Design review of a minibinder against a Bacillota HNH endonuclease

The surface covered on this HNH endonuclease from Bacillota had two main parts. One was a long helix with hydrophobic side chains set between charged ones. The other was a neighbouring patch of loops and helices offering aromatic rings, polar side chains and exposed backbone. A 63-residue minibinder lay across both with its two helices.

Target sequence: MAGPAPSWKGGCVDIEQKWREAQAIQQKLLEKEQERRHKPIPKAVRKQVYEKYDGHCAYCGRPIAYKDMQVDHIKAKYVGGADELDNYNPACRMCNFYKGTMDIDHFRDQLKLVRDRLHKVYIYRLSLAYGLIKEKDNDIEFYFEKCNKGE

Starting binder: GPTIEEKKKLLRRANDYRLKSLDNMAEFPTDRGEMTDEEAEEIIDKAVDALFMREKLMEAISQ

Modelled complex:
């Protein structure tokens, strides 16, 4: 028999403690990723990014306070994305966090799956059953795509 | 090391694992009362396994 497995794998009877340990692993990996990629952007470029969609998130279209804007790489540096204005979009924290290093098409594909993921959540199913929420069959269209149609 | 096209495929898979882990971890507290301990443990294990799979893929991208 091999030595004892890590406490977060098998045999653990304290589910809530196991959950807290999983969250700690997640948080540590997230912090490692952020430290590795954190890179300041010149103030003038940051302002240009903000003005690109008139102070709105390029993806969901919500207005963003300038201090809260995240600068998203449209094409990730891992796959050859450049550090330049044409490869930047303004994003709210929510969209930036979820998109991460996905390209636009992949981000759209993942958003299309969100409703199926919600159907696995107990409280979401209750909300539907009691008519507290209603689902819509919307296509995923980003704010920047809507703006480009106006051209 | 991997080509740009190989990096794109690895990065796509890495993000799929990242989102799988996020979904499982974000949903756990709201569903806990509906789950058996066995179901809860499986969700936690799947979330952690997805985190490690993502790290493995990111390491491969960096070679």
């Amino acid at each position: 028999m091999a030595g004892p497995a890590p406490s977060w794998k098998g045999g653990c009877v304290d589910i809530e403690q196991k959950w807290r340990e999983a969250q700690a692993i997640q948080q540590k990996l997230l912090e490692k990723e952020q430290e590795r990629r954190h890179k300041p952007i010149p103030k003038a470029v940051r302002k240009q990014v903000y003005e690109k969609y008139d102070g709105h998130c390029a993806y969901c279209g919500r207005p963003i306070a300038y201090k809260d804007m995240q600068v998203d790489h449209i094409k990730a540096k891992y796959v050859g994305g450049a550090d330049e204005l044409d490869n930047y979009n303004p994003a709210c924290r929510m969209c930036n966090f979820y998109k991460g290093t996905m390209d636009i098409d992949h981000f759209r594909d993942q958003l299309k799956l969100v409703r199926d993921r919600l159907h696995k959540v107990y409280i979401y199913r209750l909300s539907l059953a009691y008519g507290l929420i209603k689902e819509k069959d919307n296509d995923i269209e980003f704010y920047f795509e809507k703006c480009n149609k106006g051209e | 090391g991997p080509t740009i096209e190989e990096k794109k495929k690895l990065l796509r898979r890495a993000n799929d694992y990242r989102l799988k882990s996020l979904d499982n971890m974000a949903e756990f507290p709201t569903d806990r009362g509906e789950m058996t301990d066995e179901e809860a443990e499986e969700i936690i294990d799947k979330a952690v396994d997805a985190l490690f799979m993502r790290e493995k893929l990111m390491e491969a991208i960096s070679q």

All structures and binding effects described here were computed, and none was measured.

At the start, the binder's first helix ran from target Tyr78 and Val79, past Thr101, His106 and Phe97, to Trp19. Its second helix followed the target's long helix from Ile15 to Glu33. Each trial made two swaps in the parent sequence, meaning the best binder up to that point.

Swapping in Lys8Tyr and Asp31Ser left predicted binding about where it was, and neither was kept. Tyr8 removed a positive charge from beside target Lys75 and lay against Lys75 and Val79. Ser31 hydrogen-bonded to the target backbone at Lys120 and Tyr122, where the aspartate had only grazed Tyr122. These plausible contacts brought no net gain.

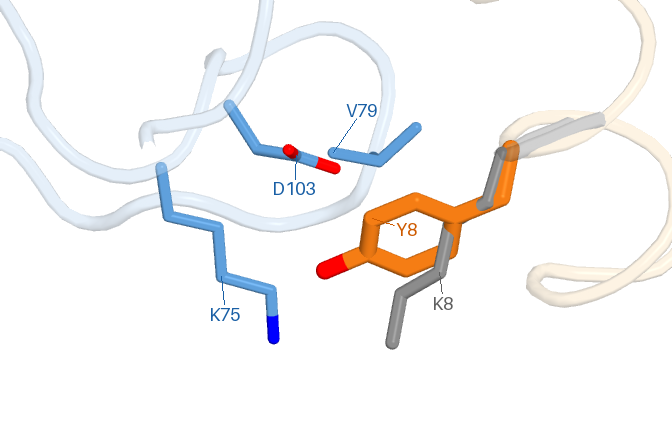
Lys8Tyr near target Lys75, Val79 and Asp103, with the old side chain gray, the new one orange and target residues blue. These views use one predicted model apiece and draw its polar contacts as dashes; only those that persist from model to model count as bonds in the text.

The binder with Asn24Lys and Thr30Leu was predicted to outbind the parent sequence, and both swaps were carried forward. Neither position touched the target consistently before or after, so the contacts did not explain the gain.

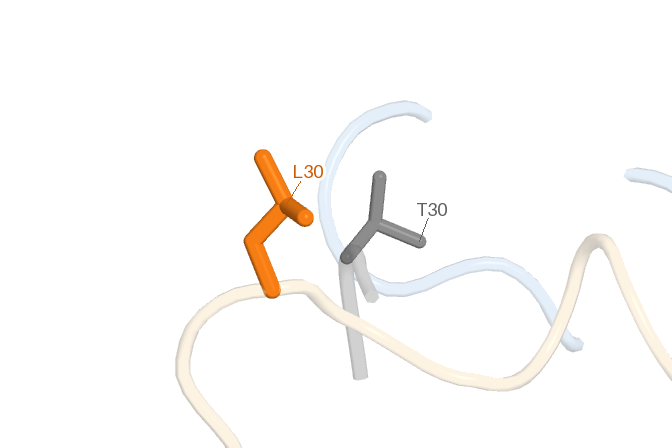
Thr30Leu, with the old binder laid onto the new pose and no target residue close enough to draw.

Due to Asp45Arg and Glu55Phe, the modelled interaction was undermined, and the pair was dropped. Arg45 gave up a salt bridge to target Lys18, while Phe55 stayed against target Leu29 but lost a bridge to Lys32. Removing acids that faced lysines probably cost the second helix some of its hold.

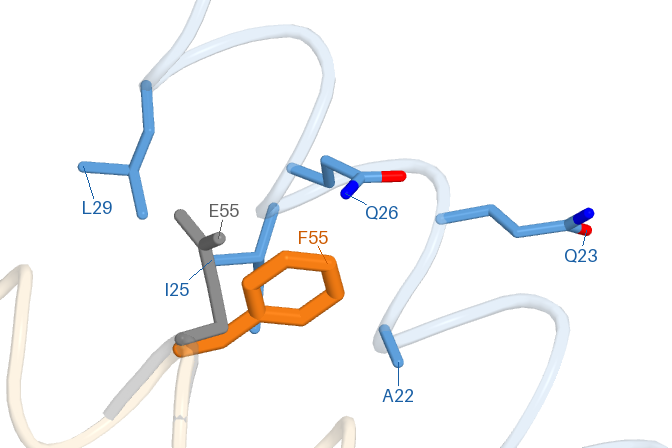
Glu55Phe near target Ile25, Gln26 and Leu29, with the old binder laid onto the new pose.

Ala40Leu and Arg54Ala were evaluated for their effect on binding, and the prediction was neutral, so the parent sequence stood. Leu40 rested on target Ile15, which alanine had scarcely reached, while Ala54 lost the salt bridge to target Glu33. The effects may have cancelled, or both may have been small.

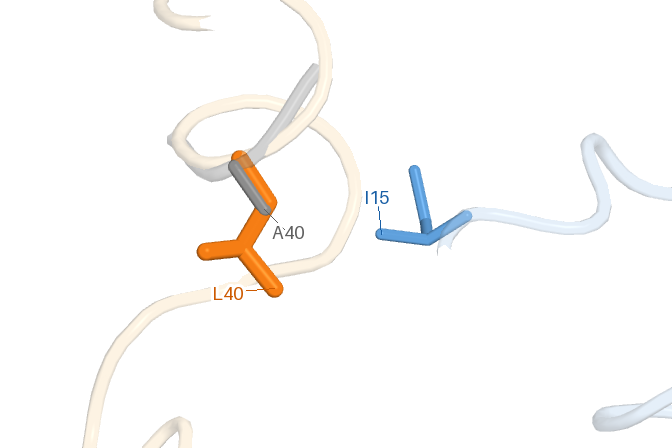
Ala40Leu beside target Ile15.

With Glu34Gln and Ser62Arg, affinity was expected to increase, and both joined the parent sequence. Neither old residue had held a steady contact. Gln34, in the binder's loop, now lay against target Tyr122, and Arg62 formed a salt bridge with target Glu33, although it also sat against the target's like-charged Arg36. Either new attachment could have supplied the gain.

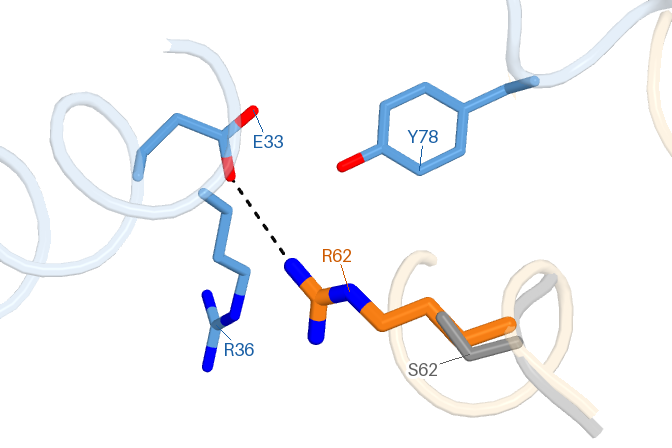
Ser62Arg with target Glu33, Arg36 and Tyr78.

Swapping in Arg54Phe and Glu55Lys gave a design predicted to bind much like the parent sequence, which was retained. Phe54 traded the salt bridge with target Glu33 for packing against target Leu30 and Glu33, and binder Ser21 gained hydrogen bonds to target Gln26. Position 55 touched target Leu29 with either charge, suggesting that its charge mattered little here.

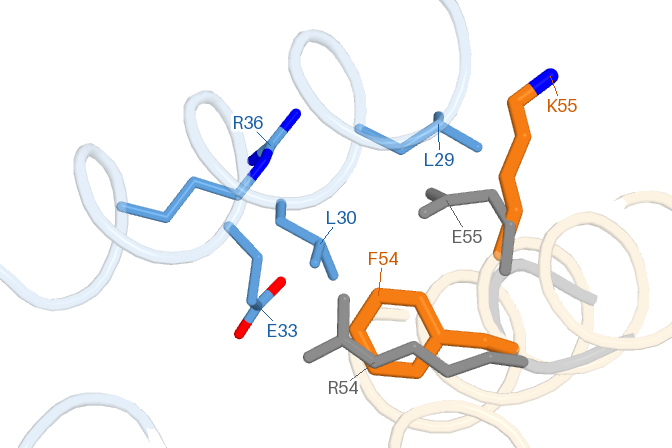
Arg54Phe and Glu55Lys with target Leu29, Leu30, Glu33 and Arg36.

The binder with Leu19Ile and Val48Ala matched the parent sequence in predicted binding and was not taken further. Ile19 met the same target residues as leucine, namely Tyr98, Met102 and Gln110. Ala48 no longer reached target Ala22, and binder Phe52 left target Ile25, apparently at little cost.

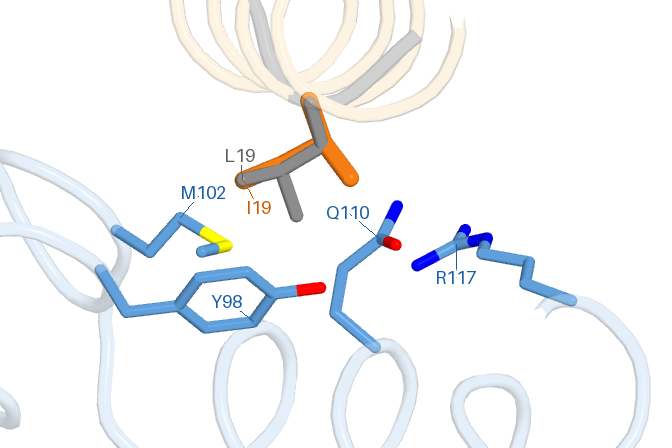
Leu19Ile among target Tyr98, Met102, Gln110 and Arg117.

As a result of Arg18Tyr and Asp31Ser, the computed interaction weakened, and both were discarded. Arg18 had hydrogen-bonded to the target backbone at Phe97, Tyr98 and Lys99. Tyrosine kept only the bond to Phe97, while touching target Leu30. Arginine can donate to several carbonyls at once, which probably suited this site. However, Asp31 had by now settled against target Val121 and Tyr122, bonding to the latter's backbone, and serine barely reached them, so either swap could have contributed.

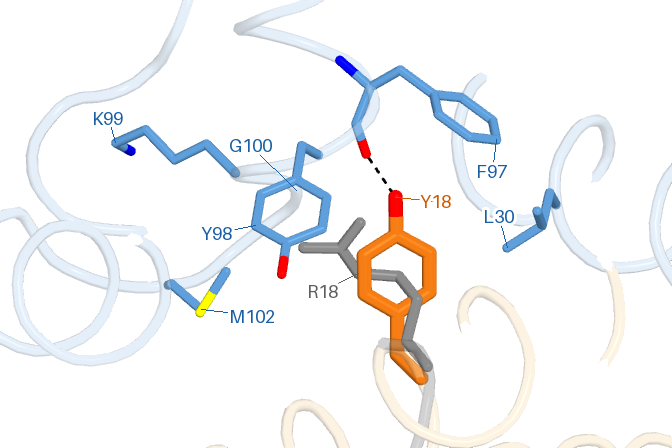
Arg18Tyr with target Leu30, Phe97, Tyr98 and Lys99.

Leu11Thr and Asp45Gln were assessed together, and the prediction was unfavorable, leaving the parent sequence in place. Leu11 had spanned target Tyr78, Val79 and Thr101, whereas the shorter, more polar threonine reached only Thr101. Neutral Gln45 lost the salt bridge to target Lys18. Both losses were plausible causes.

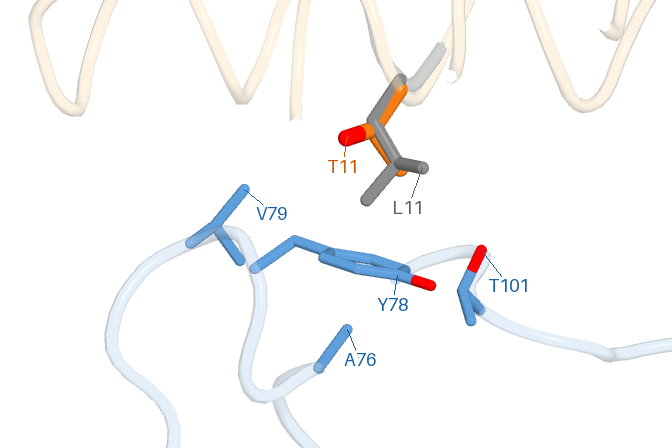
Leu11Thr near target Ala76, Tyr78, Val79 and Thr101.

With Asp45Ser and Leu51Ser, affinity was expected to decrease, and neither was adopted. The bridge to target Lys18 disappeared again, and Ser51 only brushed target Gln26 and Leu29, where leucine had packed. Replacing Asp45 had now accompanied a decline with arginine, glutamine and serine, which pointed to a need for its charge, although it was never changed alone.

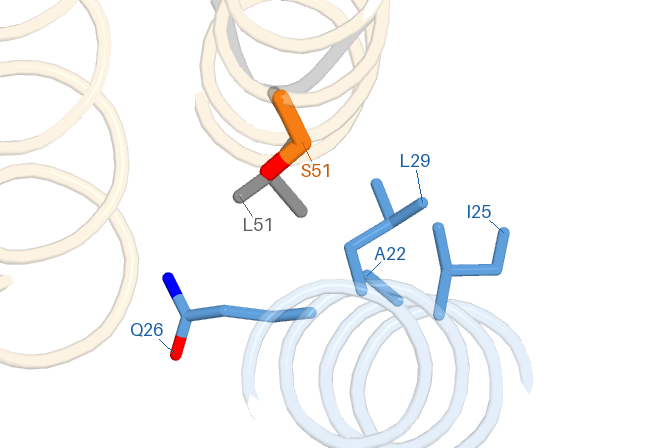
Leu51Ser facing target Ala22, Ile25, Gln26 and Leu29.

Swapping in Leu11Ala and Asp16Glu produced a weaker predicted binder, which was set aside. Ala11 retained contact with target Tyr78 but not Val79 or Thr101. The longer Glu16 still hydrogen-bonded to target His106 but missed Gln110, suggesting that keeping the charge was not enough to keep the geometry.

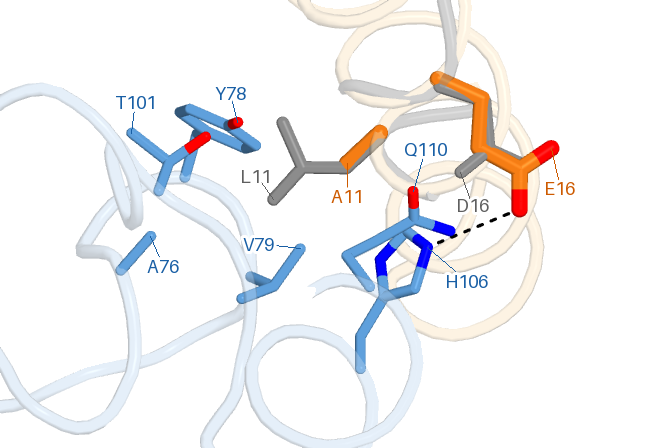
Leu11Ala and Asp16Glu with target Tyr78, Val79, Thr101, His106 and Gln110.

The binder with Val48Ile and Arg54Trp was predicted to outbind the parent sequence and replaced it. Ile48 reached target Ile25 as well as Ala22. Trp54 gave up a salt bridge to lie across target Leu29, Leu30 and Glu33, while binder Arg62 still paired with that glutamate. Binder Ser21 also gained hydrogen bonds to target Gln26, and binder Arg18 met target Leu30. Broader hydrophobic coverage of the long helix was a likely reason, since the earlier Phe54 design had gained those same secondary contacts without improving. Neither swap could be credited alone.

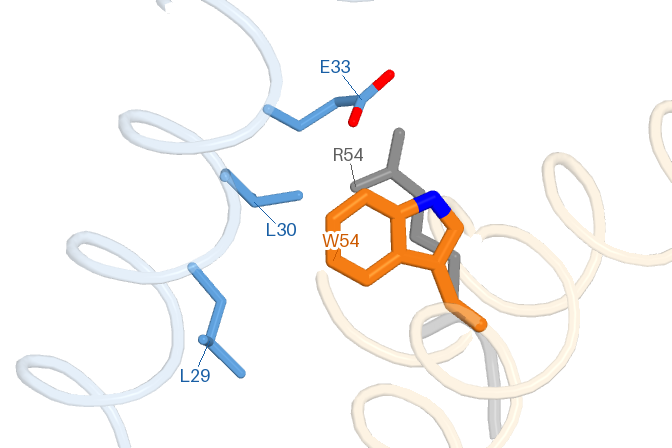
Arg54Trp with target Leu29, Leu30 and Glu33.

Due to Leu11Trp and Phe28Tyr, the modelled interaction was severely undermined, and the parent sequence stood. Trp11 touched more of the target, including Ala76, Met102 and Asp103, and hydrogen-bonded to Thr101. Yet binder Ile4 left target Val79, Tyr28 lacked phenylalanine's contact with target Glu16, and binder Met25 lost its backbone hydrogen bond to target Trp19. The added bulk may have shifted the seating of the first helix.

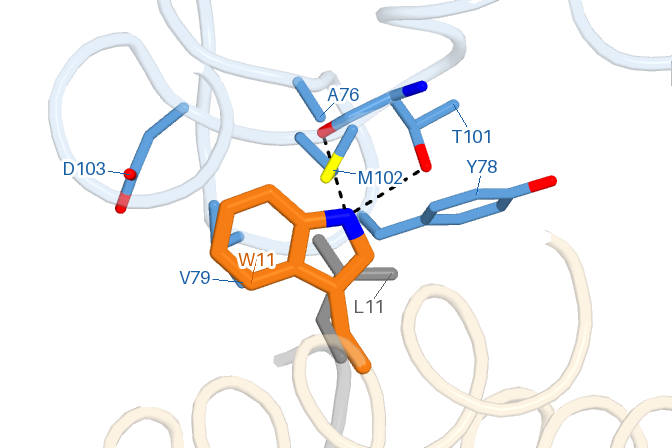
Leu11Trp among target Ala76, Tyr78, Val79, Thr101, Met102 and Asp103.

Arg12Val and Leu30Gln were evaluated, and the predicted effect on binding was unfavorable, so neither was kept. Val12 stayed against target His106 but could not replace the salt bridge to Asp109. Binder Gln30 kept target Val121 and added Ile123. The lost bridge was a reasonable suspect, though the bonds between binder Ser21 and target Gln26 also disappeared.

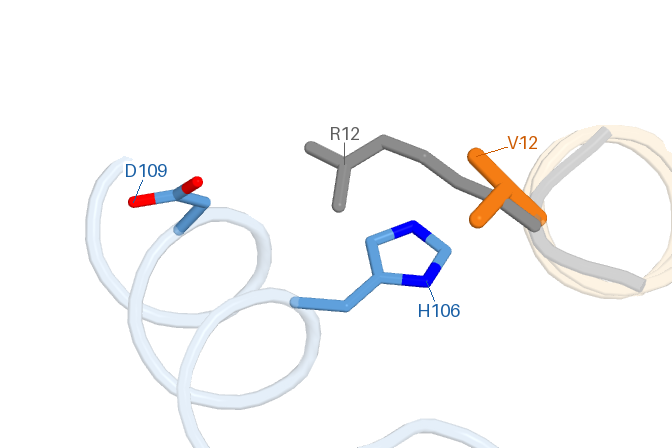
Arg12Val beside target His106 and Asp109.

With Leu11Tyr and Arg32Ile, affinity was expected to fall sharply, and the pair was dropped. Tyr11 added contacts with target Ala76 and Val79, but binder Met58 came away from target Tyr78. Ile32 lost the loop's salt bridge to target Glu16, which binder Phe28 also stopped touching. As with tryptophan, a ring at position 11 may have been too large, although the missing bridge could share the blame.

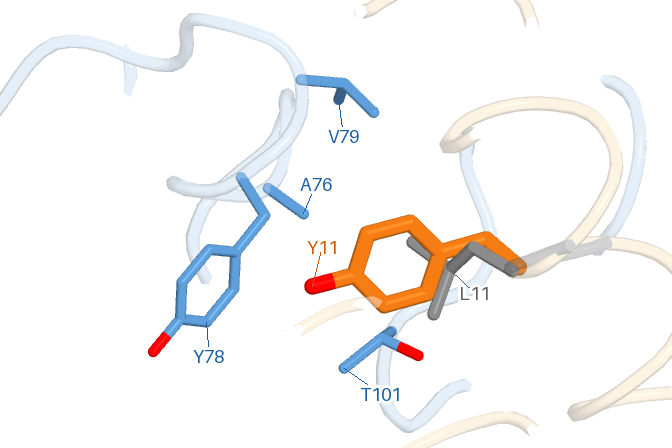
Leu11Tyr near target Ala76, Tyr78, Val79 and Thr101.

Swapping in Ile44Leu and Trp54Tyr made the binder weaker in the prediction, and the parent sequence was retained. Leu44 lay against target Lys18 and Trp19, as isoleucine had. Tyr54 reached only target Leu29, losing Leu30 and Glu33, and hydrogen bonds to target Gln26 and Trp19 vanished elsewhere. The smaller ring's reduced coverage offered the more visible explanation.

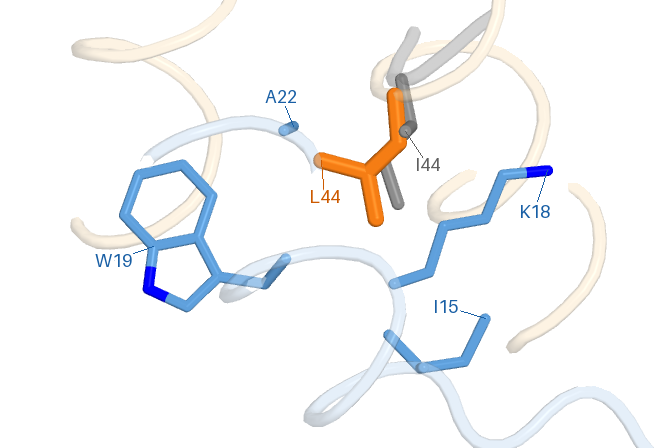
Ile44Leu with target Ile15, Lys18, Trp19 and Ala22.

The binder with Leu22Met and Gln34Glu was predicted to underperform the parent sequence and was discarded. Met22 kept target Phe97 and added Tyr98, while the return to Glu34 lost target Tyr122. This agreed with the earlier gain that accompanied Gln34, but binder Ser21 also lost its bonds to target Gln26, leaving the cause uncertain.

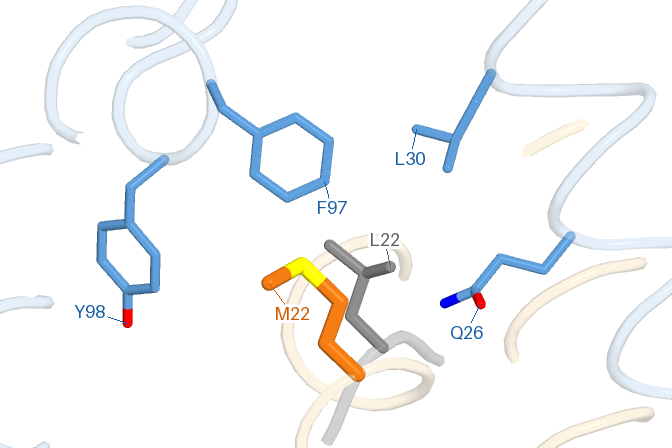
Leu22Met near target Gln26, Leu30, Phe97 and Tyr98.

Owing to Leu22Val and Glu41Leu, the computed interaction weakened, and neither was carried forward. Val22 still touched target Phe97. Leu41 lay against target Val13 and Ile15 but gave up a salt bridge to Lys18, and the bonds to target Gln26 were lost once more. The result was consistent with that lysine preferring acidic partners.

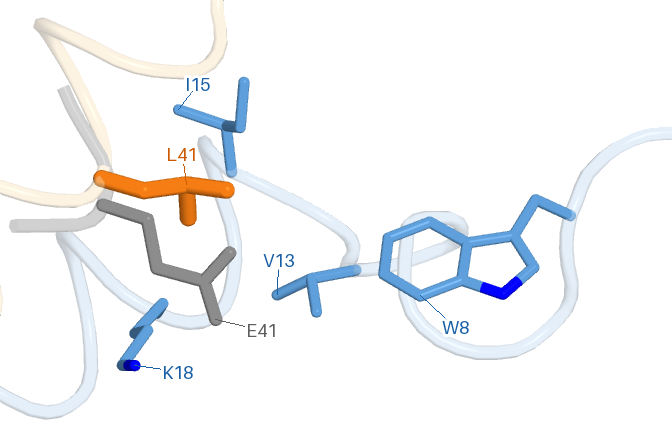
Glu41Leu with target Trp8, Val13, Ile15 and Lys18.

The best design overall carried Asn24Lys, Thr30Leu, Glu34Gln, Val48Ile, Arg54Trp and Ser62Arg. It was predicted to bind far better than the starting binder, and its interface was modelled with confidence.

Final binder: GPTIEEKKKLLRRANDYRLKSLDKMAEFPLDRGQMTDEEAEEIIDKAIDALFMWEKLMEAIRQ

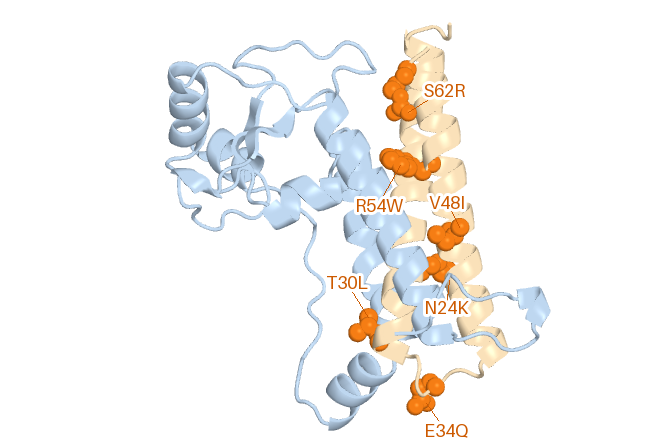
The final complex, with the target pale blue, the binder pale orange and side chains that differ from the start as orange spheres.

Because swaps came in pairs, the preferences of single positions remained inferences. Along the target's long helix, the predictions favored complementary charges at the ends: binder Glu41 and Asp45 for target Lys18, binder Arg32 for target Glu16, and binder Arg62 for target Glu33. Between them they favored substantial hydrophobic side chains, with binder Ile48, Leu51 and Trp54 covering target Ala22, Ile25, Leu29 and Leu30.

On the neighbouring patch, they favored a medium-sized aliphatic Leu11 against target Tyr78 and Thr101, a positive Arg12 for target Asp109, a short Asp16 for target His106 and Gln110, and Arg18 as a donor to the target backbone. A neutral Gln34 appeared to suit target Tyr122, while binder Lys24 and Leu30 helped as a pair for unclear reasons. The predictions argued against shrinking binder position 11, removing the acids facing target Lys18, or giving up the first helix's polar contacts. Above all they cautioned against an aromatic residue at binder position 11, which touched more of the target yet featured in both of the steepest declines.